# Designing a minibinder for a heavy metal-responsive regulator

The target is a heavy metal-responsive transcriptional regulator from the Terrabacteria group, possibly just one domain of it.

Target sequence: MRIGELAAQTGVSPKTIRYYEDIGLLPAPPRTPSGYREYGGDAPARLGFVRTAQAVGLTLGEIREVLAFRDCGEAPCPHVRQLIEQHAAELTERIAALTAVRAELELLAQRARTTSATAATNAVFCHIIEG

The binder is a helical protein of 94 residues.

Starting sequence: GRSRRGDRDDRREEALEVFRERGDARAARQFLRLDRQFDRLYERAKRVGLDEEMVERALRAEDRALEDGSEEALREFRAVLREFEREVERRARQ

Modelled complex:
């Protein structure tokens, strides 16, 4: 497939695809007699892996290392698994922290609504409650 | 339906599509000029050593400029390319 088809299938721009070739994330594709790049059927899956790995926090250097192991028939599982588990643990901690903050804000908002309704019958100024 | 045509047509077609919706031929010309500048700068960068972070920032800025099409996105893309050029110049002197 041509670079335009690969870009459309993967959502990765042609310039980014060429950059990935230059830095070794993609193998250089064969050329047609007219000189155009001709990507094989593995290229969409490989790009998908690169983009997914970036999204979970791996650097391009780490991704290049994983792909180098895979390309040589080695199993990169131990350190790749460790990197993924580390990023997942960090995200889990952040989700828990944000959930706790949201719960506190929800309680404060409910208390402010309840206090405002009660104080609405009061003649004295209460800045938070009189709204 | 996508064409099986070459890669040079893809970038021009994308820019024209975005700017057809906005009716902004000036922005389209600005984007294409920056795109060609990026290509020339990238080839120089390969000779002196790629700064992967700088290249990735430039790629993201270009994608945003094409997707958004606004003057602000184009200004950001131009600013990132100036930064990239300064980095390339710095490495050329090392």
């Amino acid at each position: 497939m041509r670079i335009g088809e690969l870009a459309a299938q993967t959502g990765v721009s042609p310039k980014t695809i060429r950059y990935y070739e230059d830095i070794g994330l993609l193998p250089a594709p064969p050329r047609t007699p007219s000189g155009y790049r001709e990507y094989g059927g593995d290229a969409p899956a490989r790009l998908g892996f690169v983009r997914t790995a970036q999204a979970v926090g791996l650097t391009l250097g780490e991704i290049r290392e994983v792909l180098a192991f895979r390309d040589c028939g080695e199993a990169p599982c131990p350190h790749v698994r460790q990197l993924i588990e580390q990023h997942a643990a960090e995200l889990t901690e952040r989700i828990a922290a944000l959930t706790a903050v949201r719960a506190e804000l929800e309680l404060l908002a409910q208390r402010a609504r309840t206090t405002s309704a009660t104080a609405a019958t009061n003649a004295v100024f209460c800045h938070i409650i009189e709204g | 339906g996508r064409s099986r045509r070459g890669d040079r047509d893809d970038r021009r077609e994308e820019a024209l599509e975005v700017f057809r919706e906005r009716g902004d031929a000036r922005a389209a010309r600005q984007f294409l000029r920056l795109d060609r500048q990026f290509d020339r700068l990238y080839e120089r960068a390969k000779r002196v050593g790629l700064d992967e972070e700088m290249v990735e920032r430039a790629l993201r800025a270009e994608d945003r400029a094409l997707e958004d099409g606004s003057e602000e996105a184009l200004r950001e893309f131009r600013a990132v390319l100036r930064e990239f050029e300064r980095e390339v110049e710095r490495r050329a002197r090392q």

The target's site includes a helix bearing Lys15, Thr16, Tyr19 and Asp22, with Leu60 and Arg64 on another helix and Arg37 in a loop. Initially, the binder's second and third helices gather around target Lys15 and Tyr19, while its first reaches Arg37.

All structures and binding outcomes here come from computer prediction, not measurement. Each trial alters the incumbent, the best binder so far, and is compared with it.

## Trial 1: D7S/D10E/L59I

Q: Does D7S/D10E/L59I improve predicted binding, or is it a liability?

A: It's a large liability, and the pose shifts. Binder Ser7 loses aspartate's salt bridge to target Arg37, and Glu10 makes no stable contact. Binder Ile59 keeps target Thr16 and Tyr19 but leaves Lys15. The blame can't be divided among them.

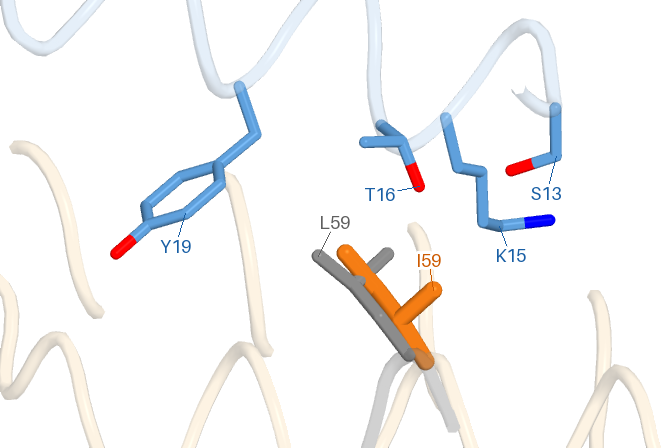
L59I beside target Lys15, Thr16 and Tyr19, with the old side chain gray, the new one orange and target residues blue. Each close-up shows one of several predicted models, with close polar atoms joined by dashes; the text counts only contacts that most of the models share.

## Trial 2: K46P/V55L/L59T

Q: Is K46P/V55L/L59T an improvement or a regression in modelled binding?

A: A severe regression, with no reliable placement of the binder. The original residues paired with target Asp22 and packed around Tyr19. Proline may disrupt the second helix, or the reshaped third-helix residues may fit poorly.

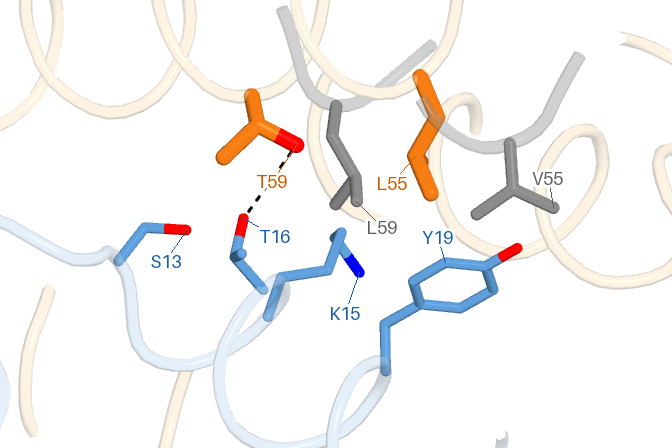
L59T and V55L with target Lys15, Thr16 and Tyr19.

## Trial 3: R4D/R11Y/E56L

Q: What happens to predicted binding with R4D/R11Y/E56L?

A: It goes up, making this the incumbent. Binder Leu56 trades glutamate's hydrogen bond to target Tyr19 for nonpolar packing against Tyr20, and retains Leu60. Binder Tyr11 removes a positive charge near target Arg18, while position 4 still makes no lasting contact.

Binder Glu52 and Glu53 also gain hydrogen bonds, to target Tyr19 and the Leu60 backbone respectively. Better packing and less repulsion may both contribute.

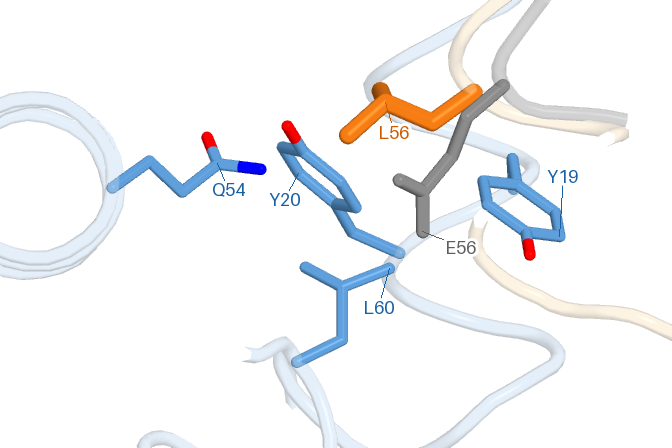
E56L among target Tyr19, Tyr20, Gln54 and Leu60.

## Trial 4: Y42D/E52A/L56M

Q: Does Y42D/E52A/L56M undermine the incumbent's predicted binding?

A: Yes, badly. Binder Asp42 loses tyrosine's hydrogen bond to target Asp22 and most of its contact with Tyr19. Binder Ala52 cannot pair with target Arg64, and the Glu53 hydrogen bond disappears. Extra packing from binder Met56 on target Tyr19 apparently can't compensate.

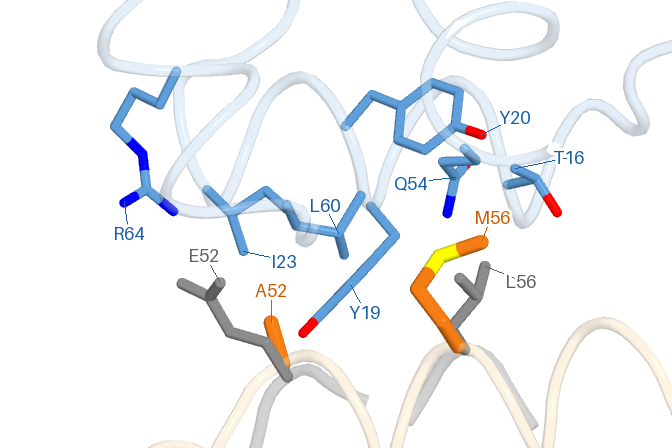
L56M and E52A with target Tyr19, Tyr20, Leu60 and Arg64.

## Trial 5: E52D

Q: Can I adopt E52D and expect binding to hold?

A: No, predicted binding drops sharply and the pose moves. Binder Asp52 hydrogen-bonds to target Tyr19 but loses the Arg64 salt bridge, and neighboring Glu53 lets go of the target backbone. The charge is unchanged, so the shorter reach is the likely problem.

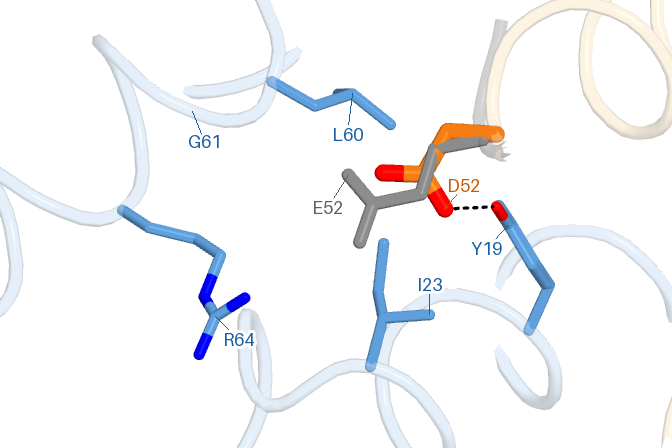
E52D near target Tyr19, Leu60 and Arg64.

## Trial 6: K46L

Q: Is computed binding worse or better with K46L?

A: Neither; it's about unchanged, and the incumbent stays. By now binder Lys46 only grazes target Asp22, so leucine, which makes no stable contact, probably sacrifices little.

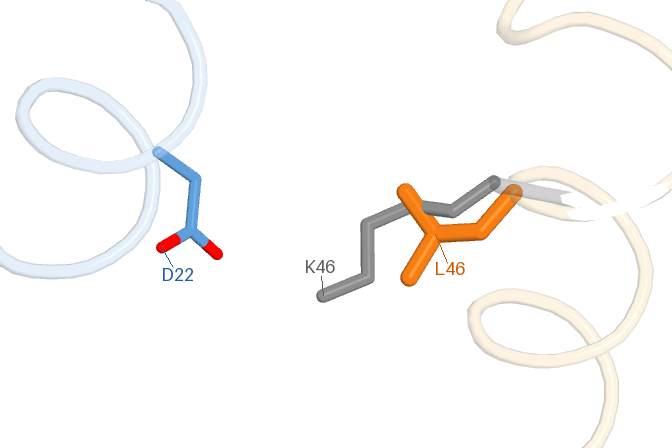
K46L and target Asp22.

## Trial 7: E53I

Q: Does E53I help predicted binding, or is it a liability?

A: It's a major liability. Isoleucine's hydrocarbon side chain cannot replace binder Glu53's hydrogen bond to the target Leu60 backbone. Binder Glu52 also loses its backbone bond to target Tyr19, suggesting that these contacts support each other.

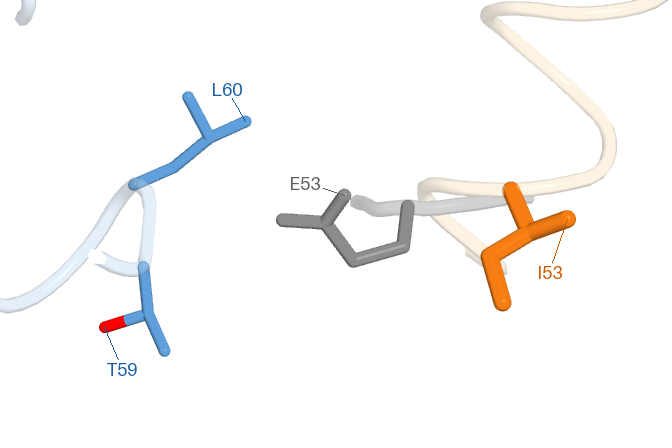
E53I beside target Thr59 and Leu60.

## Trial 8: F38E/D39E/E62Q

Q: In modelled binding, is F38E/D39E/E62Q an improvement or a regression?

A: Neither; it performs on par and isn't kept. Binder positions 39 and 62 lose their salt bridges to target Lys15, but Glu38 forms one where phenylalanine packed, and Gln62 hydrogen-bonds to the lysine. The target lysine seems to accept a rearranged set of polar partners.

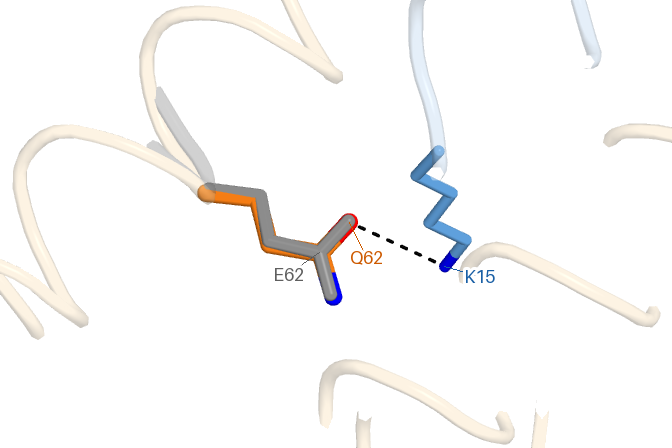
E62Q with target Lys15.

## Trial 9: L56N

Q: What happens to predicted binding with L56N?

A: It falls steeply. Binder Asn56 still touches target Leu60 but loses Tyr20. A small polar amide is probably a poor match for this greasy patch.

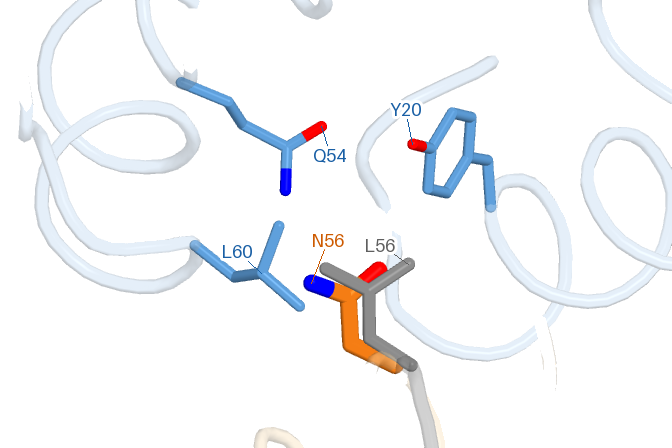
L56N near target Tyr20, Gln54 and Leu60.

## Trial 10: L50F/E52D/V55A

Q: Does L50F/E52D/V55A undermine the incumbent's computed binding?

A: Yes, greatly. Binder Phe50 rests on target Tyr19, which leucine only brushed, and Ala55 keeps valine's contact with that ring. However, the salt bridge to target Arg64 and binder Glu53's hydrogen bond vanish, as with E52D alone, which could explain the whole loss.

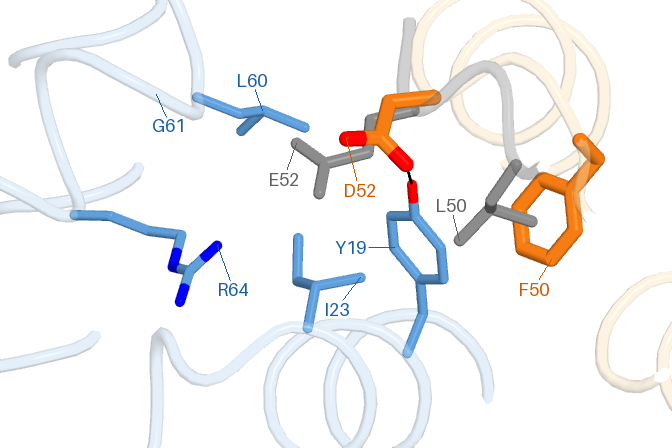
E52D and L50F with target Tyr19, Ile23, Leu60 and Arg64.

## Trial 11: L56F/L59R/R60K

Q: Can I adopt L56F/L59R/R60K and expect binding to hold?

A: No, a large drop is predicted. Binder Phe56 adds packing on target Gln54, while Lys60 loses a faint contact there. Binder Arg59 hydrogen-bonds to target Ser13 and Thr16 but brings positive charge close to Lys15, which binder Phe38 no longer touches. Repulsion is a plausible cause, though untested alone.

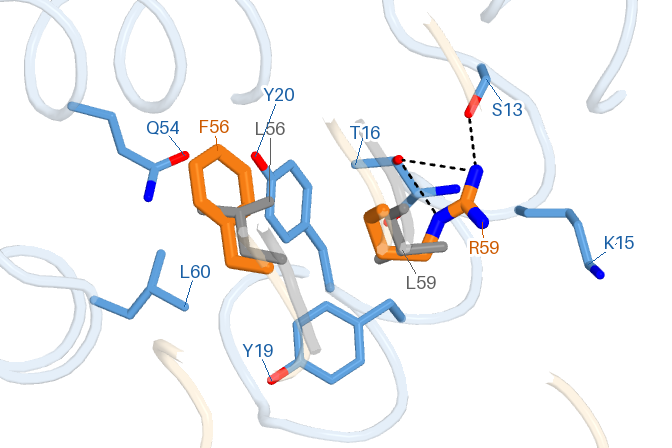
L56F and L59R with target Ser13, Lys15, Thr16, Tyr20 and Gln54.

## Trial 12: E62M

Q: Is predicted binding worse or better with E62M?

A: Worse. Binder Met62 lies against target Lys15 as glutamate did, but forms no salt bridge. Since glutamine was tolerated in trial 8, alongside a new acid, packing without a polar interaction may be what falls short.

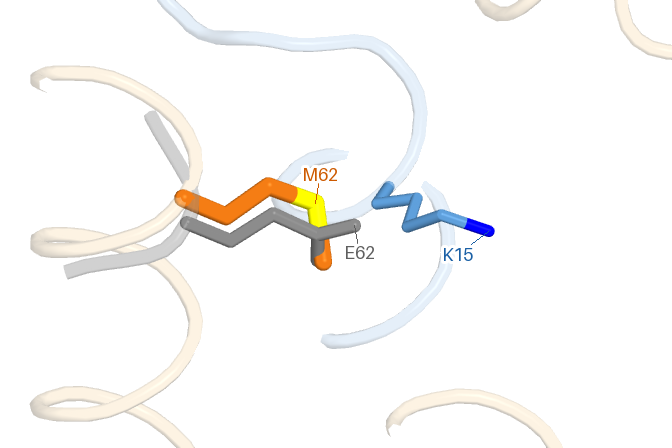
E62M beside target Lys15.

## Trial 13: L59W

Q: Does L59W improve modelled binding, or is it a liability?

A: It's a severe liability, leaving no dependable pose. Binder Leu59 nestles among target Lys15, Thr16 and Tyr19, where tryptophan's double ring is probably too bulky.

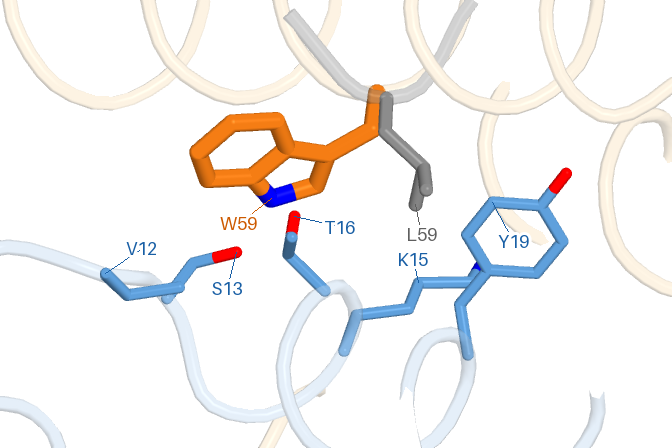
L59W laid onto the earlier design's pose, near target Lys15, Thr16 and Tyr19.

## Trial 14: E53R/V55T/E62L

Q: Is E53R/V55T/E62L an improvement or a regression in predicted binding?

A: A large regression. Binder Thr55 maintains packing on target Tyr19, but Arg53 loses the bond to the target Leu60 backbone, and Leu62 touches target Lys15 without a salt bridge. Both lost interactions may matter.

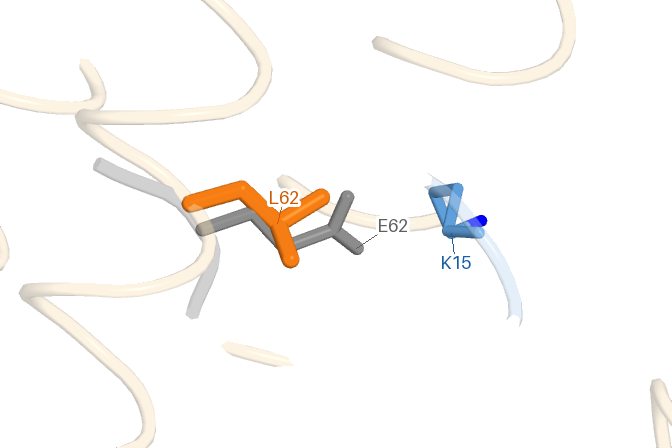
E62L with target Lys15.

## Trial 15: E53R

Q: What happens to computed binding with E53R alone?

A: It goes far down, enough to account for the previous result. As with isoleucine, binder positions 53 and 52 lose their hydrogen bonds to target Leu60 and Tyr19. The target backbone probably needs an acceptor, whereas arginine's side chain is a donor.

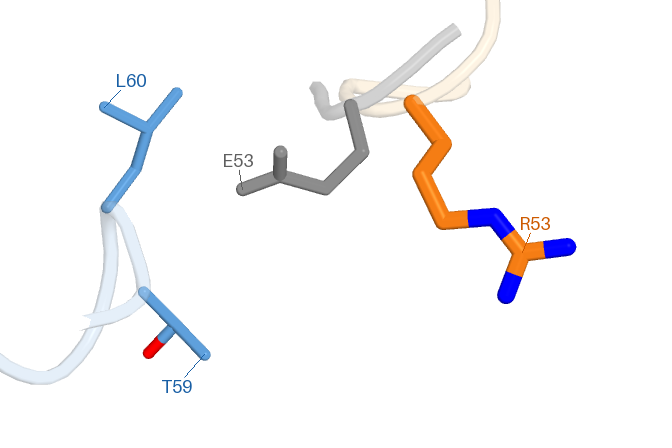
E53R near target Thr59 and Leu60.

## Trial 16: L50A

Q: Does L50A undermine the incumbent's predicted binding?

A: No, it keeps pace, without replacing the incumbent. Leu50, in a binder loop, only skims target Tyr19 and Ile23, so losing those contacts seems to cost little.

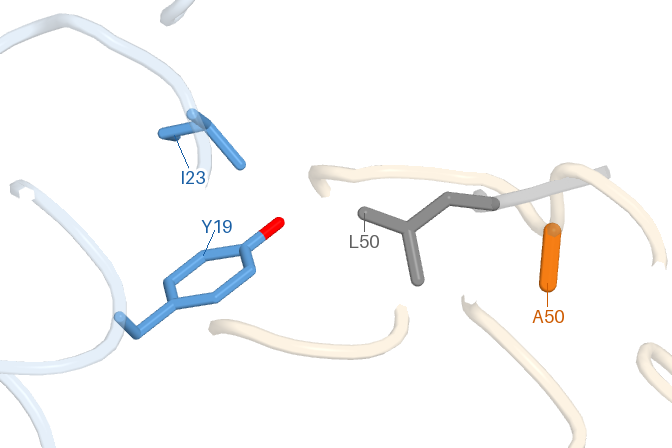
L50A with target Tyr19 and Ile23.

## Trial 17: F38Y/E52Q/L56H

Q: Can I adopt F38Y/E52Q/L56H and expect binding to hold?

A: No, predicted binding plunges. Binder Tyr38 preserves packing on target Lys15, but Gln52 loses its grip on target Tyr19 and Arg64, and His56 leaves target Tyr20 and Leu60. Binder Glu53 and Glu62 also lose their polar links, suggesting that the third helix loosens broadly.

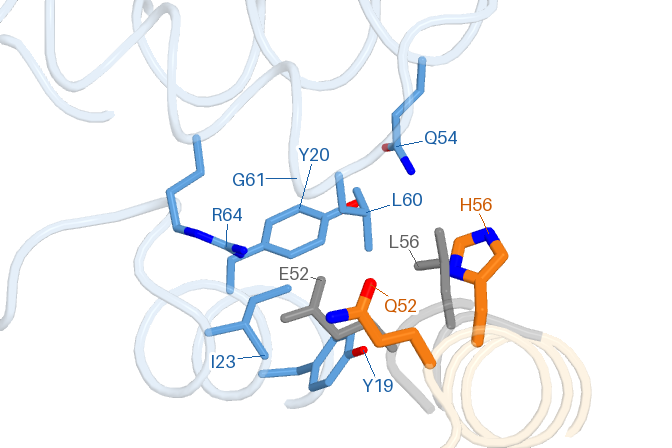
E52Q and L56H with target Tyr19, Tyr20, Leu60 and Arg64.

## Trial 18: F38M/E52I/D63E

Q: Is modelled binding worse or better with F38M/E52I/D63E?

A: Neither; it's roughly unchanged, so the incumbent stays. Binder Ile52 swaps its polar contacts for packing on target Ile23 and Leu60, and Glu53's bond is lost. Binder Met38 adds contact with target Tyr19, while Glu63 keeps aspartate's partner, target Ser13, and adds Thr16 and a salt bridge to Arg51. These gains may offset the losses, so binder Glu52 and the Glu53 bond aren't indispensable.

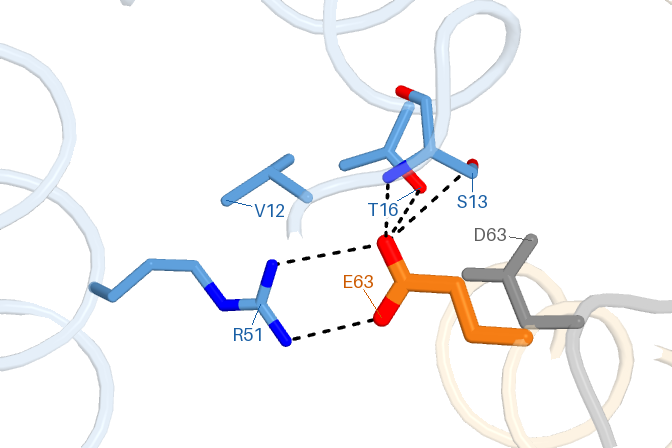
D63E among target Ser13, Thr16 and Arg51.

## Trial 19: D7E

Q: Does D7E improve predicted binding, or is it a liability?

A: It improves it and becomes the incumbent. Binder Asp7 has no stable target contact in the outgoing design. Glu7 packs against target Ile3 and Tyr36, hydrogen-bonds to the Arg37 backbone and forms a salt bridge with its side chain. One extra methylene seems to supply the necessary reach.

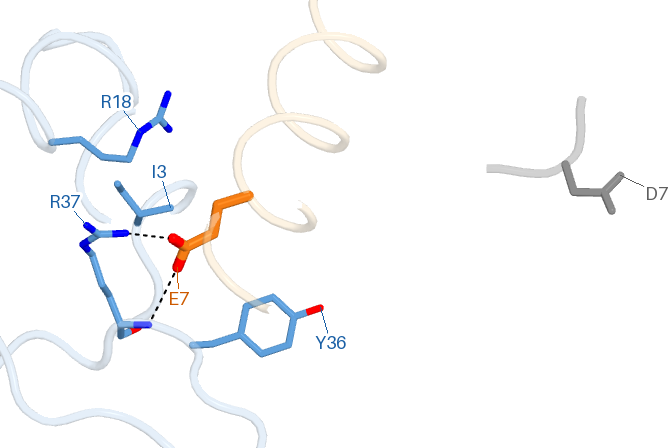
D7E near target Ile3, Tyr36 and Arg37, with the old binder laid onto the new pose.

## The resulting design

The best design overall carries R4D/D7E/R11Y/E56L. It is predicted to bind better than the starting design, with a confidently modelled interface in which binder Asp4 now pairs with target Arg31 and Arg37.

Final sequence: GRSDRGERDDYREEALEVFRERGDARAARQFLRLDRQFDRLYERAKRVGLDEEMVLRALRAEDRALEDGSEEALREFRAVLREFEREVERRARQ

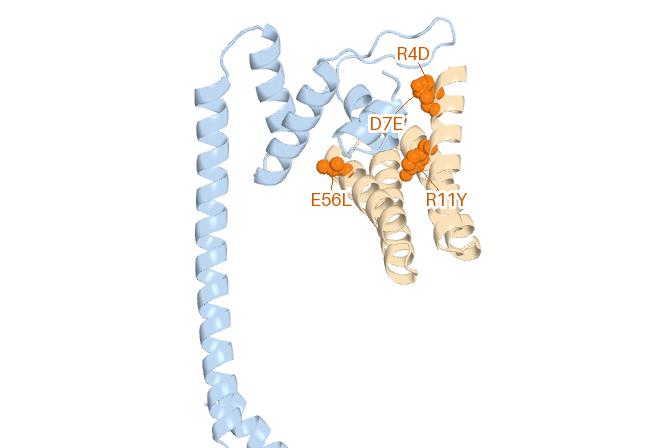
The whole final complex, with the target pale blue, the binder pale orange and side chains that differ from the start as orange spheres.

## What this target wants from a binder

The predictions favor leucines at binder positions 56 and 59, the first against target Leu60 and the second among target Lys15, Thr16 and Tyr19. Binder Tyr42 and Val55 also cover that tyrosine, though neither is tested alone.

Around this core, they favor acids with enough reach: binder Glu7 for target Arg37, Glu52 for Arg64, and Glu53 for the Leu60 backbone. Target Lys15 is predicted to suit acidic or polar partners, here binder Asp35, Asp39 and Glu62.

On the binder, the predictions argue against shortening Glu52 to aspartate, isoleucine or arginine at 53, a small polar residue at 56, great bulk at 59, and a nonpolar residue at 62. Positive charge beside target Lys15 or Arg18 is also suspect. Binder positions 46 and 50 appear to leave more freedom, tolerating leucine and alanine respectively.